Target, a rhodanese domain-containing protein from Emiliania huxleyi: MSTSRRDAALAELRARTAGFAGLPLASASDVISMQQGGRDVILIDVRSPPERAVSTLPGALDQHSFAALAREEPERVAAAVLVPFCTIGFRSGLYCEWIRGGGLGMAASSELDVRNGEGVVLWSHDVGTFVQDGAPVRSLHVYGSAWDLAADGFDTVTFGPAGHLSAALRVAWQWFGSWR

Starting minibinder, 64 residues: MRETPRDRRDYRFFYRYARNIIRDDLYELTDGDGEVDERLVDALARLLLAVFRAAYRAARRRRR

Predicted structure:
């Protein structure tokens, strides 16, 4: 296990989440502890489709599926711990703030239990389990070279220049759909 | 057509998101050899916001 890469990922998490005052983080250990304690934890992968297609966390919903769940089962969402996640906490932090600010259209949105997932890079160090279509895989998209900090044994994928330029539009389109 | 408070919130979050992605993308494209031009980041983020607003309004019309 590479301790220096994990330390670098923690430094990136701190840098990327510094602007989210009052928004609790959720480590992989936090998620596991809550699940073992019987809490309904809803993991939401807010990354773009090409990132999710490489792999995601077991049982995670995408933004579209989560928005549908919130409309169809609002009492479940109101009772759950909501854990959006991305690569290293920035995109998911914005999504958390959007939820708490009433983005889902739910009553008492500021009282929802929303925690910012530390992201797939740190998850690779702490739990290391990723799935593609429900099956375990060793591939993991890490967005860009600055975050190529996953644990040993992963086959990491990054965007090329064209991928970087298009990814924001794809995520915005999915997020747009969930806002309706 | 009138922009609702929800529309303004969503546009604000989209703009913050777009700026961050564009800054990171520009940094990667310059091989990290210099400072990213914040005026360019802002210009590109505003362009993306304009595209997003157009798509958002078009989708609202289709649902009606």
């Amino acid at each position: 296990m590479s301790t220096s890469r994990r330390d670098a990922a923690l430094a990136e998490l701190r840098a990327r989440t510094a602007g989210f005052a009052g928004l609790p983080l959720a480590s992989a250990s936090d998620v596991i502890s809550m699940q073992q304690g019987g809490r309904d934890v809803i993991l939401i992968d807010v990354r773009s489709p090409p990132e999710r297609a490489v792999s995601t966390l077991p049982g995670a919903l995408d933004q579209h599926s989560f928005a549908a769940l919130a409309r169809e089962e609002p009492e479940r969402v109101a009772a759950a711990v909501l854990v959006p996640f991305c690569t290293i906490g920035f995109r998911s932090g914005l999504y958390c703030e959007w939820i708490r600010g009433g983005g889902l259209g739910m009553a008492a949105s500021s009282e929802l239990d929303v925690r910012n997932g530390e992201g797939v890079v740190l998850w690779s160090h702490d739990v290391g389990t990723f799935v593609q279509d429900g099956a375990p895989v060793r591939s993991l998209h890490v967005y860009g070279s600055a975050w190529d900090l996953a644990a040993d044994g992963f086959d990491t994928v990054t965007f090329g220049p064209a991928g970087h330029l298009s990814a924001a539009l794809r995520v915005a389109w999915q997020w747009f759909g969930s806002w309706r | 057509m009138r922009e609702t408070p929800r529309d303004r919130r969503d546009y604000r979050f989209f703009y913050r998101y777009a700026r961050n992605i564009i800054r990171d993308d520009l940094y990667e494209l310059t091989d990290g050899d210099g400072e990213v031009d914040e005026r360019l980041v802002d210009a590109l983020a505003r362009l993306l916001l304009a595209v997003f607003r157009a798509a958002y309004r078009a989708a609202r019309r289709r649902r009606r």

The target site centered on helical, hydrophobic residues, including Leu94, Trp98, Val171 and Trp175, with Tyr143, Trp147 and His164 toward one end. The binder's first helix supplied most contacts, while its second lay against target Phe176 and Trp179. Below, residues numbered above 64 always belong to the target, and lower numbers to the binder unless stated otherwise. All structures and binding effects were computed estimates that would need testing by experiment.

## Variant 1

Relative to the starting baseline, Leu48Gly+Phe52Trp+Arg60Met seemed to leave predicted complex formation about unaffected, and was not kept. On the second helix, Gly48 gave up packing against target Leu169, Trp52 lay against Trp175 and Trp179, and Met60 removed a positive charge near Arg180. Lost packing and relieved repulsion may have offset each other.

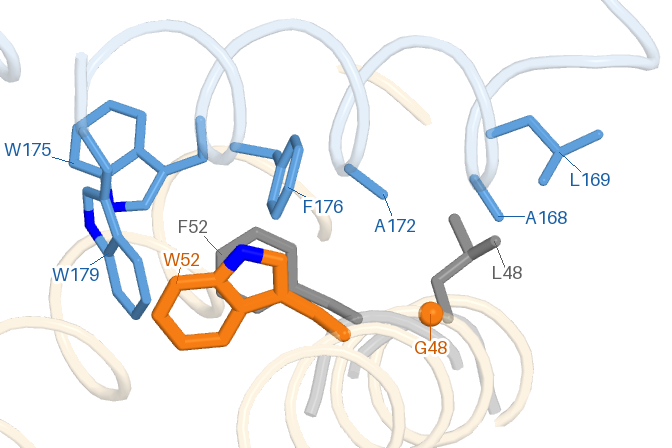
Phe52Trp and Leu48Gly, with old side chains gray, new ones orange, and target residues including Leu169, Trp175 and Trp179 blue. Dashes in these pictures mark polar contacts in a single prediction; a bond that most other predictions lack is treated as absent in the text.

## Variant 2

For Arg16Gln+Tyr17Ile+Asn20Trp, binding was expected to be weaker than the baseline's. No reliable bound structure emerged. These first-helix mutations removed binder Arg16's salt bridge to Glu97, Tyr17's ring against Leu94 and Trp175, and Asn20's hydrogen bond to target Arg16. Any of these losses could have mattered.

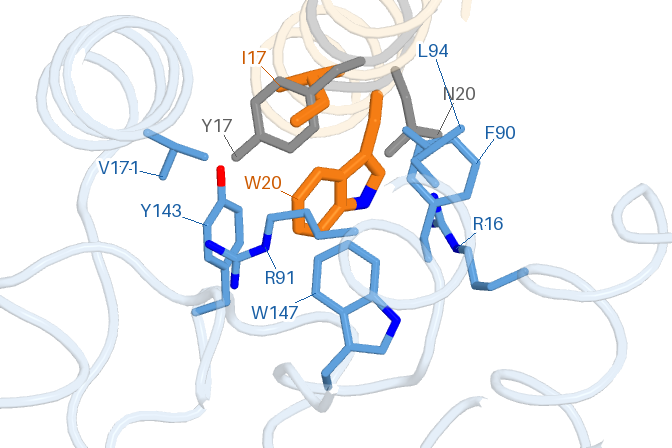
Tyr17Ile and Asn20Trp, with target Arg16, Phe90, Arg91 and Leu94.

## Variant 3

Phe13Ile greatly strengthened predicted binding and became the baseline. Like phenylalanine, isoleucine at this first-helix position touched target Trp98 and Trp175, but it exchanged contact with Glu97 for Phe176. A smaller, branched hydrophobic side chain probably fitted better among these aromatic rings.

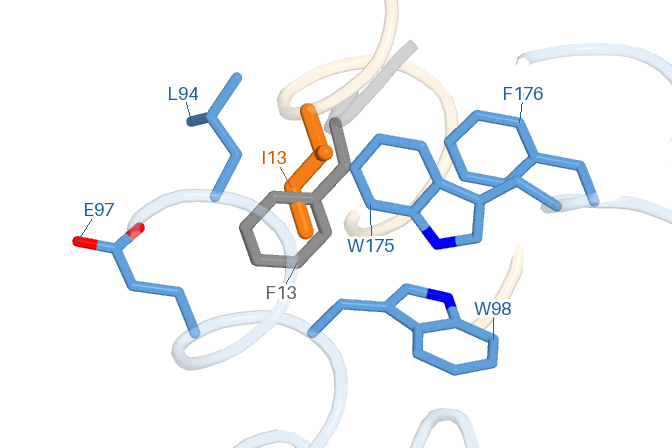
Phe13Ile, with target Glu97, Trp98, Trp175 and Phe176.

## Variant 4

Tyr17Phe was evaluated next, and was predicted to bind far more weakly than the baseline. Tyr17 had rested against target Arg91, Leu94, Ala168, Val171 and Trp175. Removing only its hydroxyl left the binder's placement uncertain, a result those packing contacts did not explain.

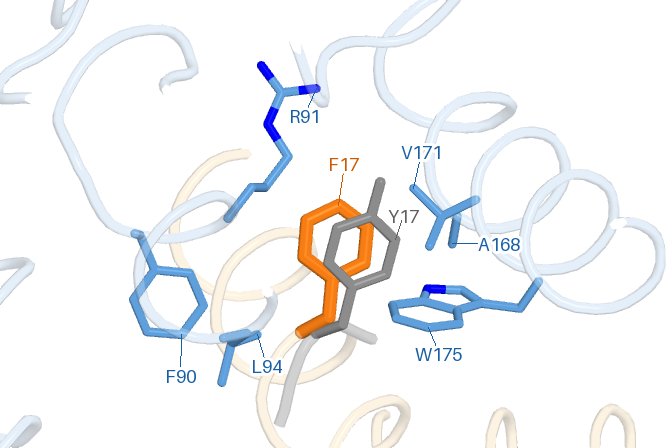
Tyr17Phe, with target Arg91, Leu94, Val171 and Trp175.

## Variant 5

Versus the baseline, Ile21Glu bound far worse in the prediction. Ile21, on the first helix, had packed against target Tyr143, His164, Leu165 and Ala168. Glutamate lost the His164 and Leu165 contacts and hydrogen-bonded to Tyr143, while binder Asp24 lost its own bond to that tyrosine. In this setting, the new bond may not have repaid the cost of partly burying a charge.

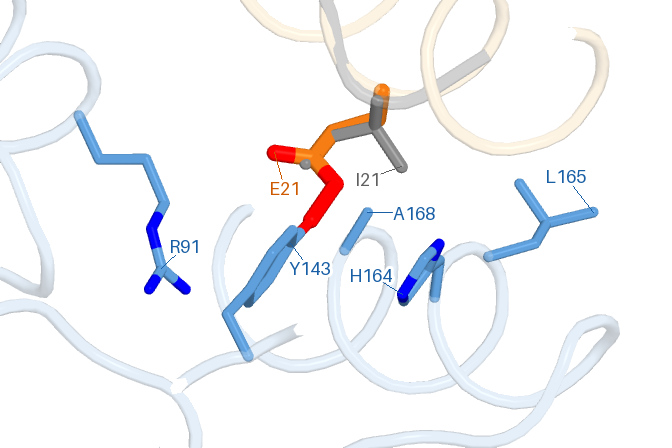
Ile21Glu, with target Tyr143, His164, Leu165 and Ala168.

## Variant 6

Relative to the baseline, Arg9Leu+Tyr17Phe+Ile21Glu appeared to leave modelled complex formation roughly unchanged, and was not carried forward. Leu9 kept arginine's packing against target Trp98 and Gly101 without its backbone hydrogen bond. Phe17 retained most of tyrosine's contacts, and Glu21 again bonded to Tyr143. Two individually damaging mutations were thus tolerated together alongside Leu9, showing that effects need not add up.

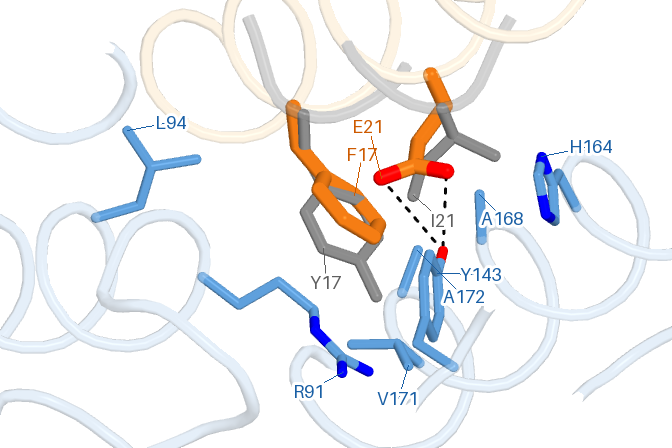
Tyr17Phe and Ile21Glu, with target Arg91, Leu94, Tyr143 and Ala168.

## Variant 7

For Arg12Asn+Glu28Lys+Phe52Tyr, expected binding was much weaker than the baseline's. Arg12 and Glu28 had only grazed the target, whereas Phe52 had lain against Phe176 and Trp179. The complex could not be modelled with confidence, leaving the responsible mutation unclear.

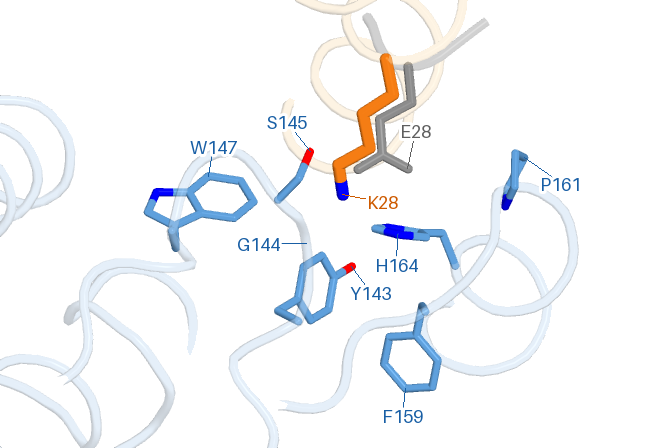
Glu28Lys, with target Ser145, Phe159, Pro161 and His164.

## Variant 8

Leu48Ala sharply weakened predicted binding. Leu48 had merely brushed target Leu165, yet the variant had no dependable bound arrangement. The contacts did not explain this, especially as glycine had been tolerated here in the different background of variant 1.

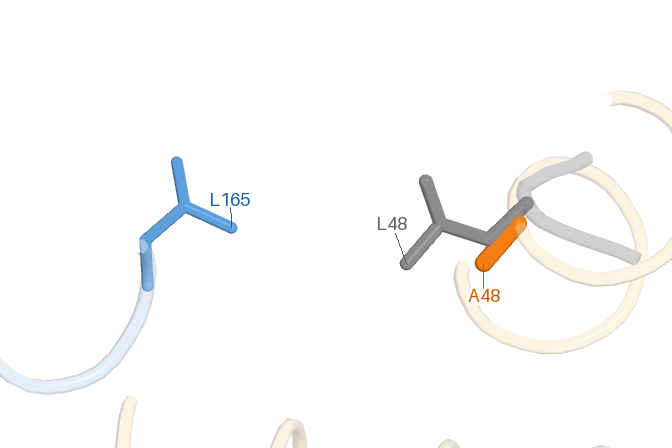
Leu48Ala, with target Leu165.

## Variant 9

On evaluation, Ile21Glu+Glu28Met+Tyr56Arg was predicted to bind more strongly than the baseline, and replaced it. Where Glu28 had made only glancing contact, Met28 nestled against target Tyr143, Trp147, Phe159, Pro161 and His164, a ring-rich patch suited to a flexible, nonpolar side chain. Glu21 now hydrogen-bonded to His164 as well as Tyr143, perhaps satisfying its carboxylate better than before. On the second helix, Arg56 preserved packing against Trp179 and added a bond to its backbone. No single mutation could be given the credit.

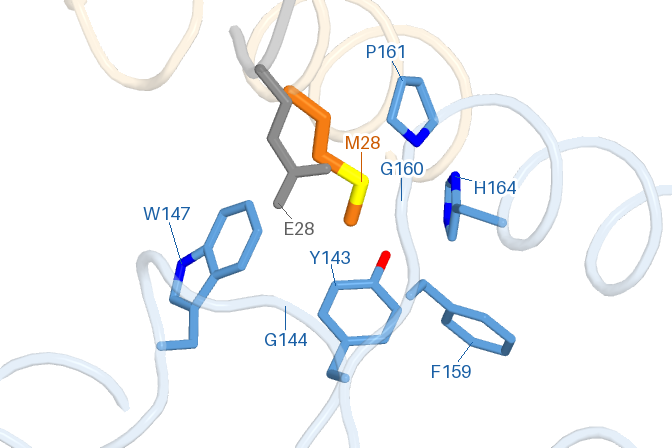
Glu28Met, with target Tyr143, Trp147, Phe159, Pro161 and His164.

## Variant 10

Versus the new baseline, Arg6His+Asp24Leu+Arg56Tyr was computed to bind far worse. Position 6 remained peripheral. Leu24 still touched target Tyr143 and Trp147, but could not reproduce aspartate's salt bridge to target Arg16 or hydrogen bond to Tyr143. Tyr56 surrendered the bond to Trp179's backbone, and Glu21 lost its bond to His164. Together, these polar losses plausibly explained the decline.

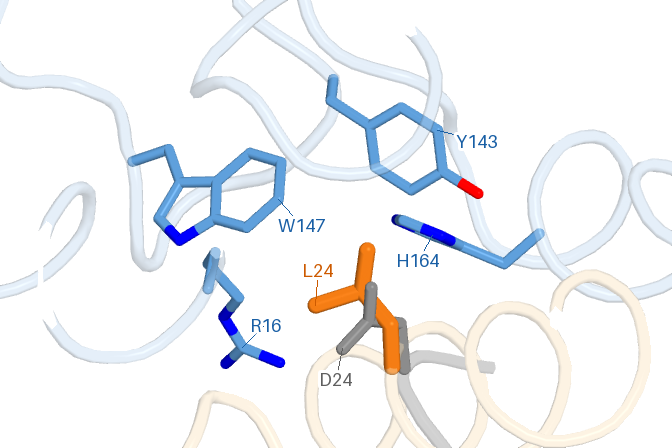
Asp24Leu, with target Arg16, Tyr143, Trp147 and His164.

## Variant 11

Relative to the baseline, Phe14Trp+Asn20Gln+Phe52Asp seemed to strongly disfavor predicted complex formation. The bulkier Trp14 met target Val171, Ala172 and Trp175 instead of Phe176, and Gln20 lost the hydrogen bond to target Arg16. Asp52 traded aromatic packing for a salt bridge with Arg180. The binder shifted, suggesting that the new contacts came at the expense of the overall fit.

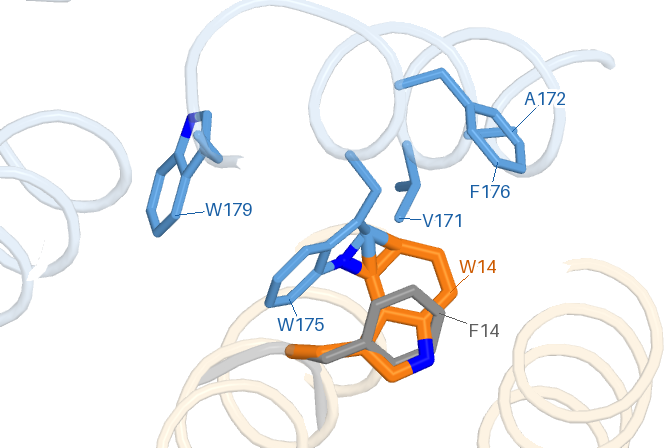
Phe14Trp, with target Val171, Ala172, Trp175 and Phe176.

## Variant 12

For Arg6Lys+Ile13Met+Met28Ala, binding was expected to fall far below the baseline's. Lys6 settled against target Gly103, and Met13 kept Trp98 and Trp175 while exchanging Trp179 for Leu94. Ala28 reached only His164 of methionine's broad patch. The binder again moved, possibly because packing had changed at separate points along its first helix.

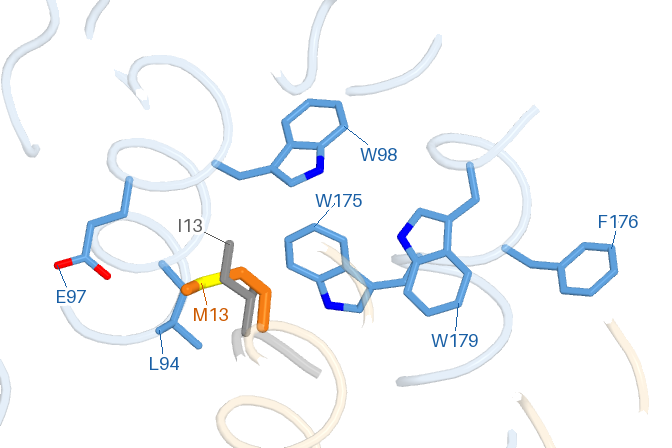
Ile13Met, with target Leu94, Trp98, Trp175 and Trp179.

## Variant 13

Ile13Asp+Asp25Ile+Met28Glu greatly weakened computed binding. No trustworthy complex emerged, but the old contacts suggested why: charges replaced the hydrophobic side chains facing the target's Trp98 and Trp147 patches, and isoleucine could not supply Asp25's hydrogen bonds to His164 and the Leu165 backbone.

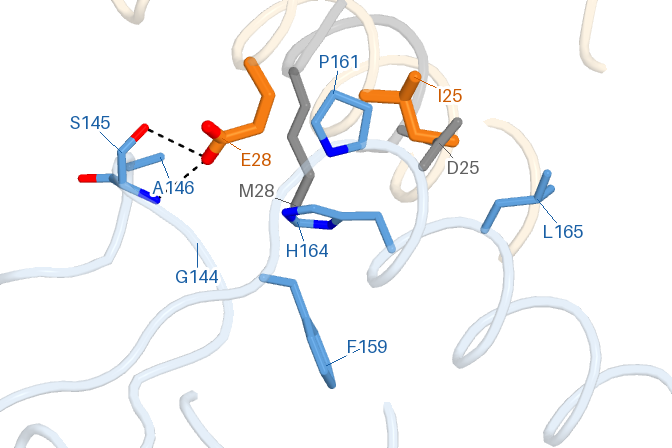
Met28Glu and Asp25Ile, with target Phe159, Pro161, His164 and Leu165.

## Variant 14

When evaluated, Arg9Leu+Tyr17Phe+Asp31Gly was predicted to bind more strongly, and became the baseline. Leu9 touched target Trp98, Gly101 and Gly102, where arginine had packed only against Gly101. Phe17 stayed against Arg91, Leu94, Val171 and Ala172, but lost tyrosine's Phe176 contact and bond to the Ala168 backbone. Loop position 31 had no lasting target contact before or after. Phe17 was tolerated both times it accompanied Leu9, hinting at cooperation, although no variant isolated that pair.

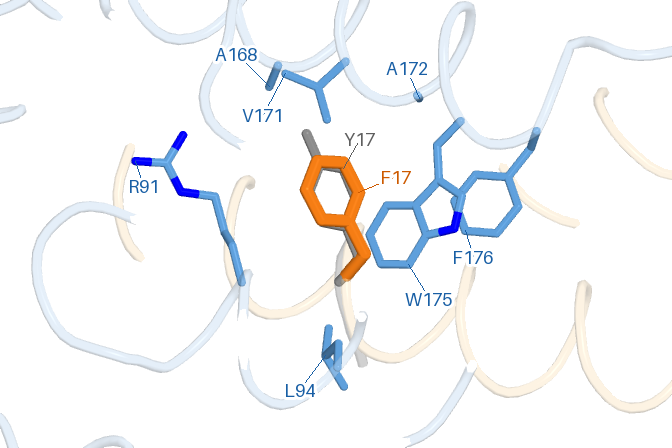
Tyr17Phe, with target Arg91, Leu94, Val171 and Ala172.

## Variant 15

Versus the baseline, Asp25Leu was predicted to bind about equally well, and was not retained. Leucine kept the contact with target Pro161 and packed against His164 instead of hydrogen-bonding to it, apparently an even trade.

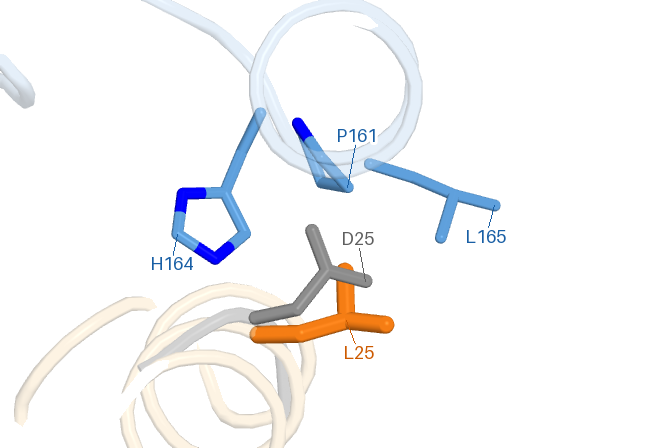
Asp25Leu, with target Pro161, His164 and Leu165.

## The final design

Variant 14 was the best overall, with predicted binding far better than the starting design's. It carried Arg9Leu+Phe13Ile+Tyr17Phe+Ile21Glu+Glu28Met+Asp31Gly+Tyr56Arg.

Final sequence: MRETPRDRLDYRIFYRFARNEIRDDLYMLTGGDGEVDERLVDALARLLLAVFRAARRAARRRRR

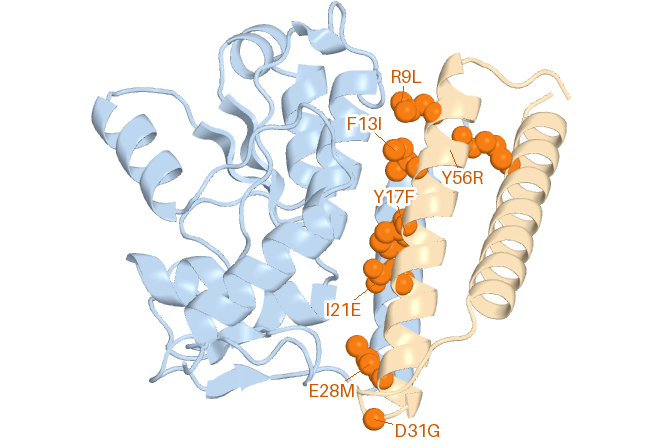
The final complex, with the target pale blue, the binder pale orange, and side chains that differ from the start as orange spheres.

The predictions favored a first helix with well-fitted hydrophobic side chains. The clearest case was branched Ile13 among target Trp98, Trp175 and Phe176. Within combinations, they also favored Leu9 beside Trp98, an aromatic ring at 17 against Leu94, and Met28 against Trp147 and Pro161. Polar partners complemented this packing: binder Arg16 for Glu97, Asn20 and Asp24 for target Arg16, and Glu21 where it could reach both Tyr143 and His164. Position 25 accepted aspartate or leucine. On the second helix, aromatic Phe52 and backbone-bonding Arg56 covered the region around Phe176 and Trp179.

The predictions argued against introducing Tyr17Phe, Ile21Glu or Leu48Ala alone. They also disfavored combinations that put charge at 13, 28 or 52, shortened Met28, or removed the polar contacts of Asn20 or Asp24.